The target was a GTP pyrophosphokinase from Bacillales.

Target sequence, possibly a single domain: VRIVTSFIDDVYKLKEHIEQREDIRMIRVKDYIQDPKMSGYKSLHLIVETQVILSNEIIWVPAEIQIRTSAMDFWASTEHKLNYKYQGETIPEDAQQQLIELAKASSLMDKEMSRLRTKLLAN

Starting nanobody, numbered sequentially along the chain: EVQLQASGGGFVQPGGSLRLSCAASGATSSIAIMGWFRQAPGKEREFVSAILMLAGTFHYYADSVKGRFTISRDNSKNTVYLQMNSLRAEDTATYYCAWLAVGSSGEASLYWGQGTQVTVSS

Computed backbone of the complex, before any changes:
């Protein structure tokens, strides 16, 4: 399951809401926003178990929830399209460098979106 | 340095069409992302569409506009266009173009244009 937000704060607010649900068990949190992958990938991954009610029993099914901003999703979608273009083989070095630069641009967009939200709330 | 001139807003009936333009002038960079955001009164700014020039051209759309809006770029004029079809009342907003660039030193810069008003009403 993938969830896309407009603001970086909303990623963590949604994590808090999920942690409070009784039908979800939090197993592990992988915070690639705080600790991005070397490729430039950023996202929050929640490894959970969700409650499923069967006829005479309740079972817990493993699931992964990925939460990221629109800017982080642009990066991930671009990498995916490049991997498809090159049939899953290593993408060219110049495209790899461009993805690293795109990650910097995406981070700046997230900071600007947060600034605009703060400015709107402050008058 | 980079300056963005947005145009093409206006008043239109539901189901109608508008085409927004955003022309950029000033310094260029090795990577540029041009896009559109919108903001209705009392609401937060939201992403609409973007076009990226990497090892290929990539187009992105918010789910709310997919199939109705088309983004394109004219590199010879350094201009981005947003064709908006099948407009709805909820598309009413000030539309802002954005230019997000990474310079040769790796520094990222973000530039906003002045908004252009789009009003969809019967």
């Amino acid at each position: 399951v993938r969830i896309v937000t407009s603001f970086i704060d909303d990623v963590y607010k949604l994590k808090e809401h999920i942690e409070q649900r009784e039908d979800i068990r939090m197993i592990r949190v992988k915070d690639y926003i705080q600790d991005p992958k070397m490729s430039g990938y950023k996202s929050l991954h929640l490894i959970v178990e969700t409650q499923v009610i069967l006829s005479n029993e309740i079972i817990w099914v493993p699931a992964e929830i990925q939460i990221r901003t629109s800017a982080m999703d642009f990066w991930a979608s671009t990498e995916h399209k490049l991997n498809y273009k090159y049939q899953g083989e290593t993408i060219p070095e110049d495209a790899q460098q461009q993805l690293i630069e795109l990650a910097k641009a995406s981070s700046l967009m997230d900071k600007e979106m947060s600034r605009l939200r703060t400015k709107l709330l402050a008058n | 340095e980079v300056q963005l001139q947005a145009s093409g807003g206006g008043f239109v009936q539901p189901g109608g069409s508008l085409r927004l333009s955003c022309a950029a002038s000033g310094a260029t960079s090795s990577i540029a992302i041009m896009g559109w955001f919108r903001q209705a009164p009392g609401k937060e700014r939201e992403f609409v569409s973007a076009i990226l020039m990497l090892a290929g051209t990539f187009h992105y759309y918010a789910d709310s506009v997919k199939g109705r809006f088309t983004i394109s770029r004219d590199n010879s004029k350094n201009t981005v266009y947003l064709q908006m079809n099948s407009l709805r009342a909820e598309d009413t907003a000030t539309y802002y173009c954005a230019w997000l660039a990474v310079g040769s030193s790796g520094e990222a810069s973000l530039y906003w244009g002045q908004g252009t008003q789009v009003t969809v009403s019967s």

All structures and outcomes here were computed from predicted complexes and their interfaces, not measured.

## Design 1: I33→V

I33, in the binder's CDR1, rested against L102 on a target helix. With valine there, the starting design was outperformed as a predicted binder, and the mutant became the template.

V33 lay against target F74 instead, and framework W112 picked up target M109. Valine keeps isoleucine's branched, hydrophobic character with one carbon fewer, which may have let the surfaces settle together more comfortably.

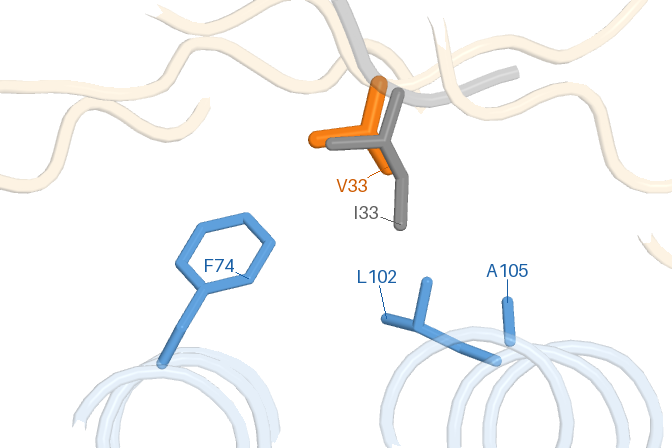
I33→V beside target F74, L102 and A105, with the old side chain gray, the new one orange and target residues blue. Dashes in these pictures mark polar contacts in a single prediction; the description keeps to bonds found in a majority of the models.

## Design 2: G103→M/L110→Y

Both mutations fell in CDR3, where G103 had no regular partner and L110 sat against the target's helical L108, M109 and E112. The predicted verdict on binding was strongly unfavorable, and the template stayed.

The complex could not be modelled reliably, so there were no new contacts to read. Tyrosine may have been too bulky against the helix, or methionine may have restricted the loop, but the effects could not be separated.

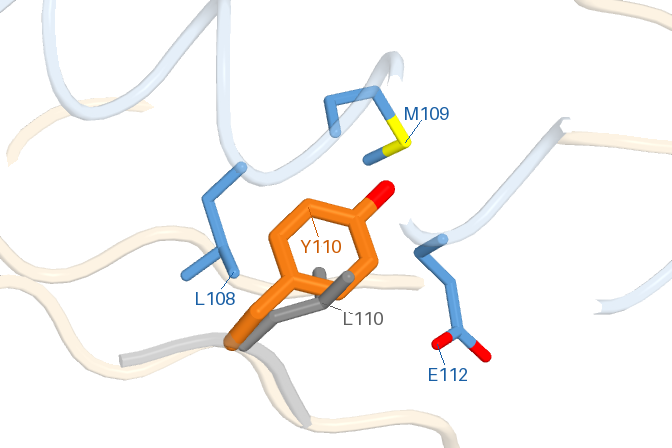
L110→Y, laid onto the template's pose, with target L108, M109 and E112.

## Design 3: L110→V

Here the binder's L110, lying on target L108, M109 and E112, was shortened by itself. The predicted interaction was essentially unaffected, and the template was kept.

V110 still reached target L108 and E112 but not M109. Binder Y60 and V102 gained target S70 and K104, respectively, while V33 and L52 left target F74 and R45 left target L116. These gains and losses may have roughly cancelled.

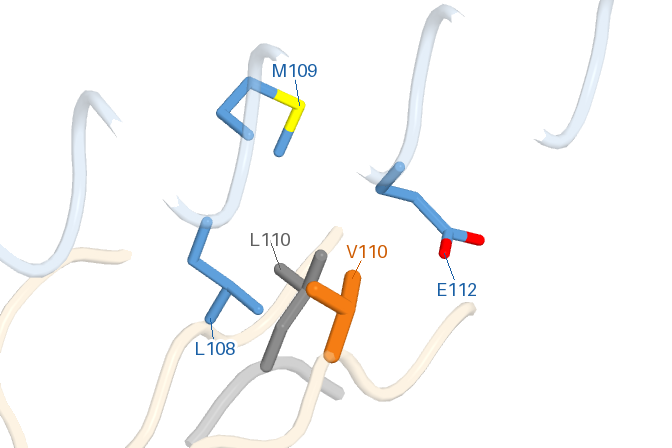
L110→V with target L108, M109 and E112.

## Design 4: A108→G

The methyl group of A108, in CDR3, leaned on the target's L108. Without it, the modelled interface became neither stronger nor weaker, and glycine was not adopted.

G108 only grazed that leucine. Binder L52 lost target F74, L110 lost target M109, and the A55 backbone lost its hydrogen bond to target K85. Apparently neither the methyl nor these contacts were essential.

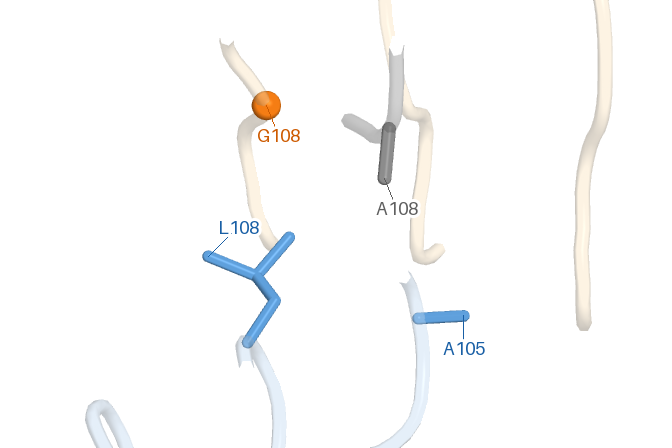
A108→G with target A105 and L108.

## Design 5: L54→I/G103→S

L54, in CDR2, lay against target Q98, while binder G103 had no consistent contact. With both mutations, the predicted association seemed to hold, and the template was unchanged.

I54 kept target Q98 and added L99, and S103 found no partner. Exchanging one aliphatic isomer for another left the chemistry facing the polar glutamine much the same, which may be why little changed.

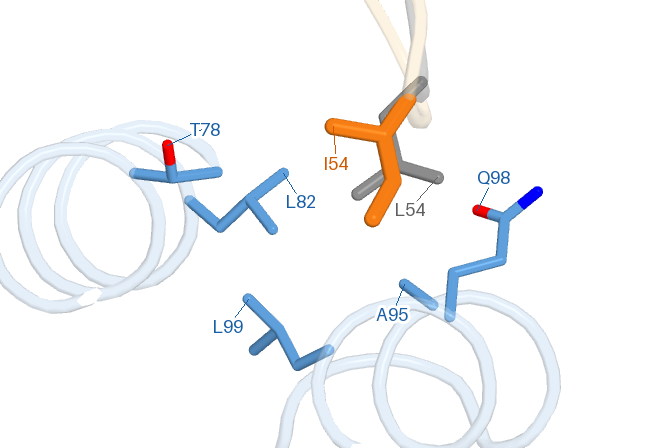
L54→I with target T78, L82, A95, Q98 and L99.

## Design 6: F58→L

The ring of F58, in CDR2, covered T78, K81 and L82 on a target helix. With leucine in its place, predicted affinity decreased, so phenylalanine stayed.

L58 retained target K81 and L82 but lost T78, and binder L52 came off target F74. In this pose, the broad ring probably covered the threonine methyl and its neighbours more fully than leucine could.

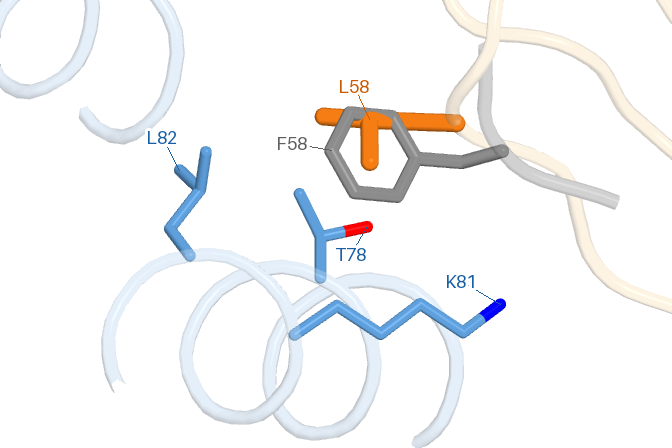
F58→L with target T78, K81 and L82.

## Design 7: L100→F/V102→Y/S105→H

In CDR3, L100 touched target A105 and L108, V102 touched target E101, and S105 had no steady partner. After all three were given rings, the template remained by far the better predicted binder.

No dependable binding pose emerged. Alanine's small side chain lets a binder approach a helix closely, so larger groups near target A105 may have crowded the interface, though no single mutation could be blamed.

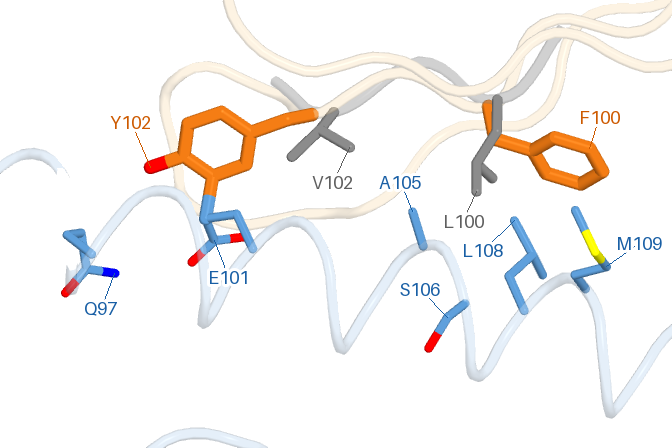
L100→F/V102→Y with target Q97, E101, A105, S106, L108 and M109.

## Design 8: S104→G/S105→Y

Neither of these CDR3 serines made a lasting contact with the target. For the double mutation, the computed binding verdict was unfavorable, and both serines were retained.

The new residues also stayed clear of the target, and the only contact lost was between binder W112 and target M109. The contacts explained little here, although a change in loop shape or flexibility was possible.

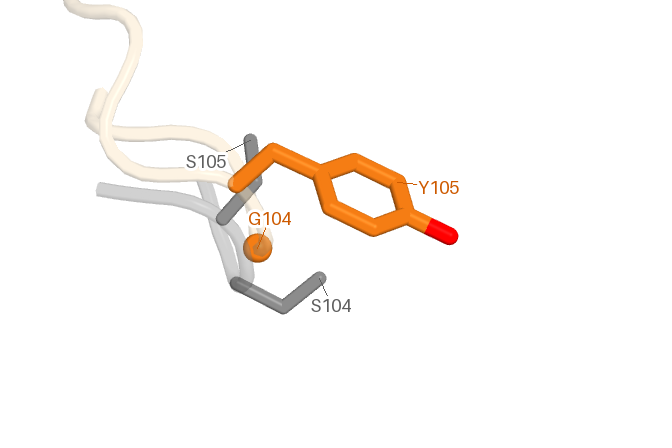
S104→G/S105→Y, with the old binder laid onto the new pose and no target residue close enough to draw.

## Design 9: L54→S/G103→S/A108→G

Binder L54 rested on target Q98, G103 had no partner, and A108 touched target L108. Under the three mutations, interaction with the target was predicted to be favored, and this design became the template.

The pose shifted. S54 hydrogen-bonded to target E101 and, through the backbone, to Q98, while S103 remained free and G108 merely brushed target L108. Binder A32, F47 and L52 gained target E101, M109 and Q98, respectively. V33 and L52 left target F74, and A55 lost its bond to target K85.

The two CDR3 mutations had appeared in neutral designs, which pointed to S54, whose small hydroxyl side chain suits a glutamine and glutamate patch. It was never tested alone, however, and the combination may have mattered.

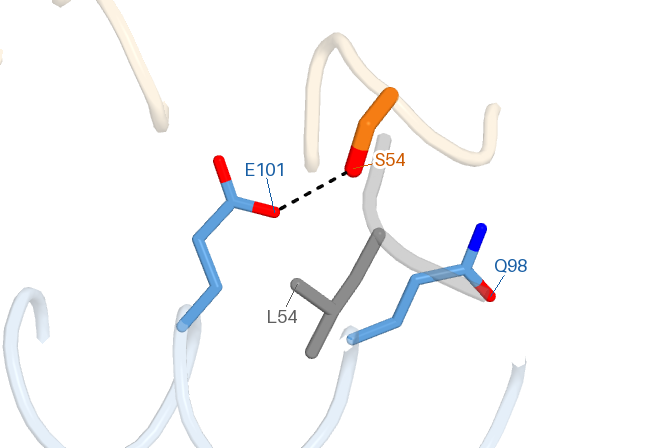
L54→S with target Q98 and E101, the old binder laid onto the new pose.

## Design 10: T57→D/L100→V

T57, in CDR2, had no regular target contact, and binder L100 lay on target A105 and L108. With both replaced, the modelled interface became stronger, and the pair was carried into a new template.

D57 had no partner either, but V100 reached target M109 as well as A105 and L108. Binder V102 gained target A105, and both S54 and the A55 backbone made new hydrogen bonds to target Q98. Meanwhile A32 lost target E101, and F37 and F47 lost target M109. The shorter valine may have seated CDR3 more snugly on the helix, although an indirect contribution from aspartate could not be excluded.

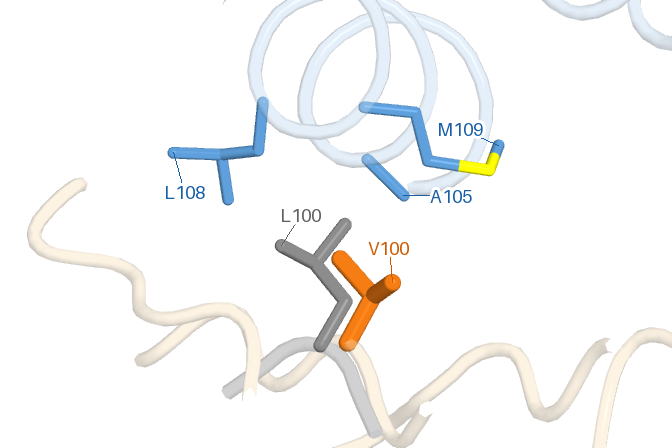
L100→V with target A105, L108 and M109.

## Design 11: I31→L/G108→Y/L110→P

By now I31, in CDR1, had no steady contact, binder G108 skimmed target L108, and L110 lay on target M109 and E112. With these mutations, the predicted association seemed to deteriorate sharply, and the template stood.

The binder could not be placed with confidence. Tyrosine added a large ring close to the helix, and proline constrained the backbone and removed its amide hydrogen. Either could plausibly have distorted CDR3.

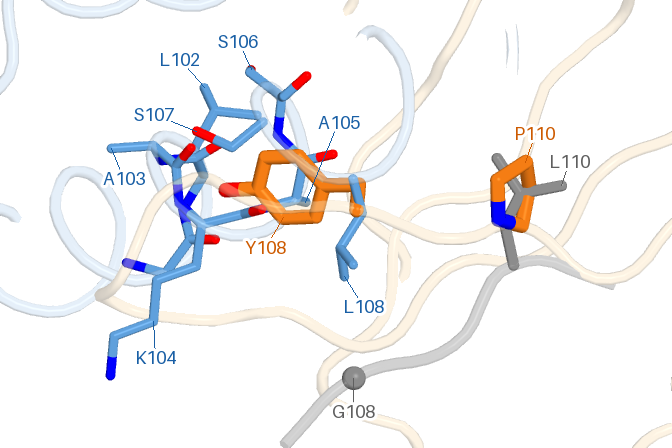
G108→Y/L110→P, laid onto the template's pose, with the target stretch from E101 to L108.

## Design 12: A50→R/A101→Y/S109→A

A50, in CDR2, sat against target F74, while CDR3 residues A101 and S109 were only in glancing contact with target L108. With all three changed, predicted affinity fell, and none was kept.

R50 hydrogen-bonded to the backbone of target S70 and lay along A71 and F74, whereas Y101 and A109 stayed peripheral. Binder I31, F37 and F58 gained contacts, but V33 lost target A105, L52 lost target Q98, and V100 lost target M109. A long, charged arginine at a largely hydrophobic spot may have cost more than its hydrogen bond returned, though it was not isolated.

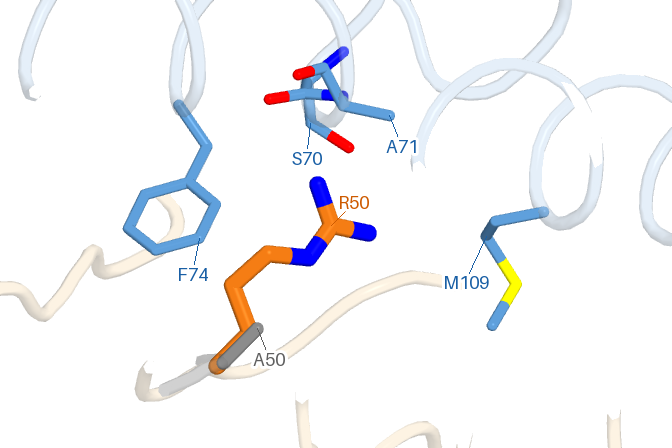
A50→R with target S70, A71, F74 and M109.

## Design 13: H59→G/V100→W/V102→M

Binder H59 made a backbone hydrogen bond to target K81. V100 touched target A105, L108 and M109, and V102 touched target K104 and A105. Against this triple mutant, the template remained the better predicted binder.

G59 preserved the backbone bond, but W100 lost target L108 and M102 lost target A105. Binder V33 also left target A105 and A55 lost its bond to target Q98, while F37 and L110 gained target M109 and L108, respectively. As in design 7, enlarging positions 100 and 102 may have pushed the loop away, although glycine could also have loosened CDR2.

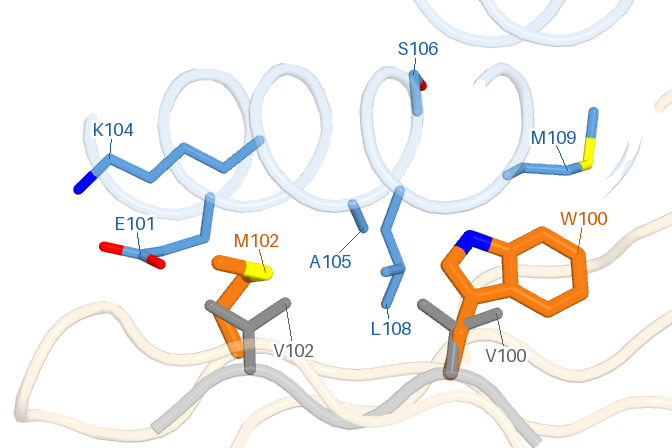
V100→W/V102→M with target E101, K104, A105, S106, L108 and M109.

## Design 14: I31→L

Binder I31, with no consistent target partner, was now mutated alone. The predicted verdict was neutral, and the template kept its isoleucine.

L31 reached target E101, while binder V33 lost target A105 and L52 lost target Q98. This tolerance suggested that the CDR3 mutations had been the main problem in design 11.

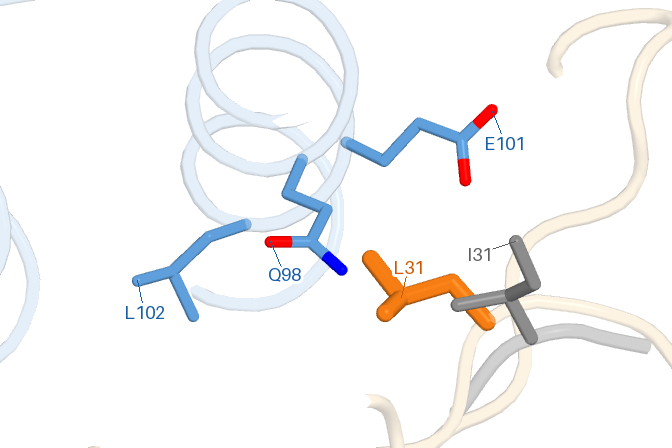
I31→L with target Q98, E101 and L102.

## Design 15: I31→T/F58→L/L110→V

In the template, I31 was free, F58 covered target T78 and L82, and L110 touched target M109 and E112. Under this variant, the predicted interaction was about the same, and the template was retained.

T31 met target E101, L58 lay on target T78 and Q98, and V110 spanned target L108, M109 and E112. Binder F37 and W112 gained target M109, but S54 and A55 lost hydrogen bonds to target Q98, and Y60 left target S70. Unlike in design 6, L58 kept target T78, so the shifted pose or the accompanying mutations may have compensated for the missing ring.

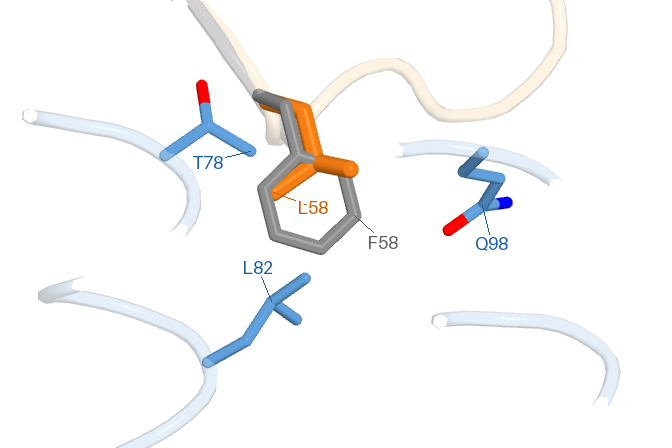
F58→L with target T78, L82 and Q98.

## The final design

Design 10 was the best overall and was predicted to bind far better than the start. It carried I33→V/L54→S/T57→D/L100→V/G103→S/A108→G, and its interface was modelled with confidence.

Final sequence: EVQLQASGGGFVQPGGSLRLSCAASGATSSIAVMGWFRQAPGKEREFVSAILMSAGDFHYYADSVKGRFTISRDNSKNTVYLQMNSLRAEDTATYYCAWVAVSSSGEGSLYWGQGTQVTVSS

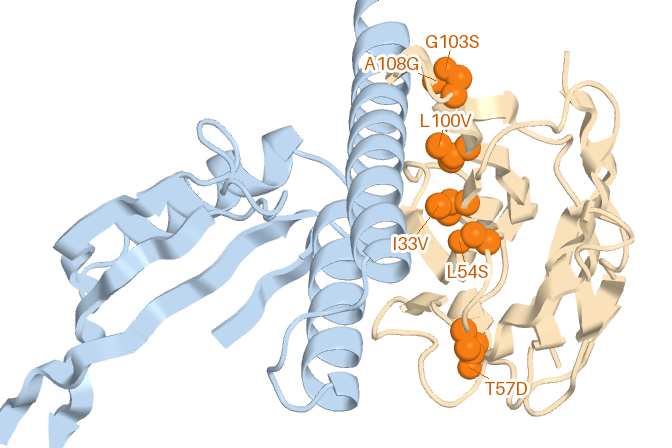
The whole final complex, with the target pale blue, the binder pale orange and side chains differing from the start as orange spheres.

## What the target wanted

The predictions favored compact hydrophobic residues against the target's helical K104, A105, L108 and M109, supplied by valines at binder positions 33, 100 and 102, with leucine or valine at 110. Near target Q98 and E101, they favored a design with serine at binder position 54, which joined the A55 backbone in hydrogen bonding to Q98.

On the target's other helical stretch, binder A50 fitted against F74, and F58 was the safer choice over T78 and L82. Binder Y60 lay on target S70 and F74 and hydrogen-bonded to D73, while the H59 backbone held target K81. Further framework contacts persisted from the start but were never tested: F37 on target M113, R45 on target L116, W112 hydrogen-bonded to target E112, and E44 against target F7 with a salt bridge to R117.

The predictions argued chiefly against bulk in CDR3. Every design that put an aromatic residue there fared worse, as did those with proline at 110 or arginine at 50, though all of these mutations came in combinations.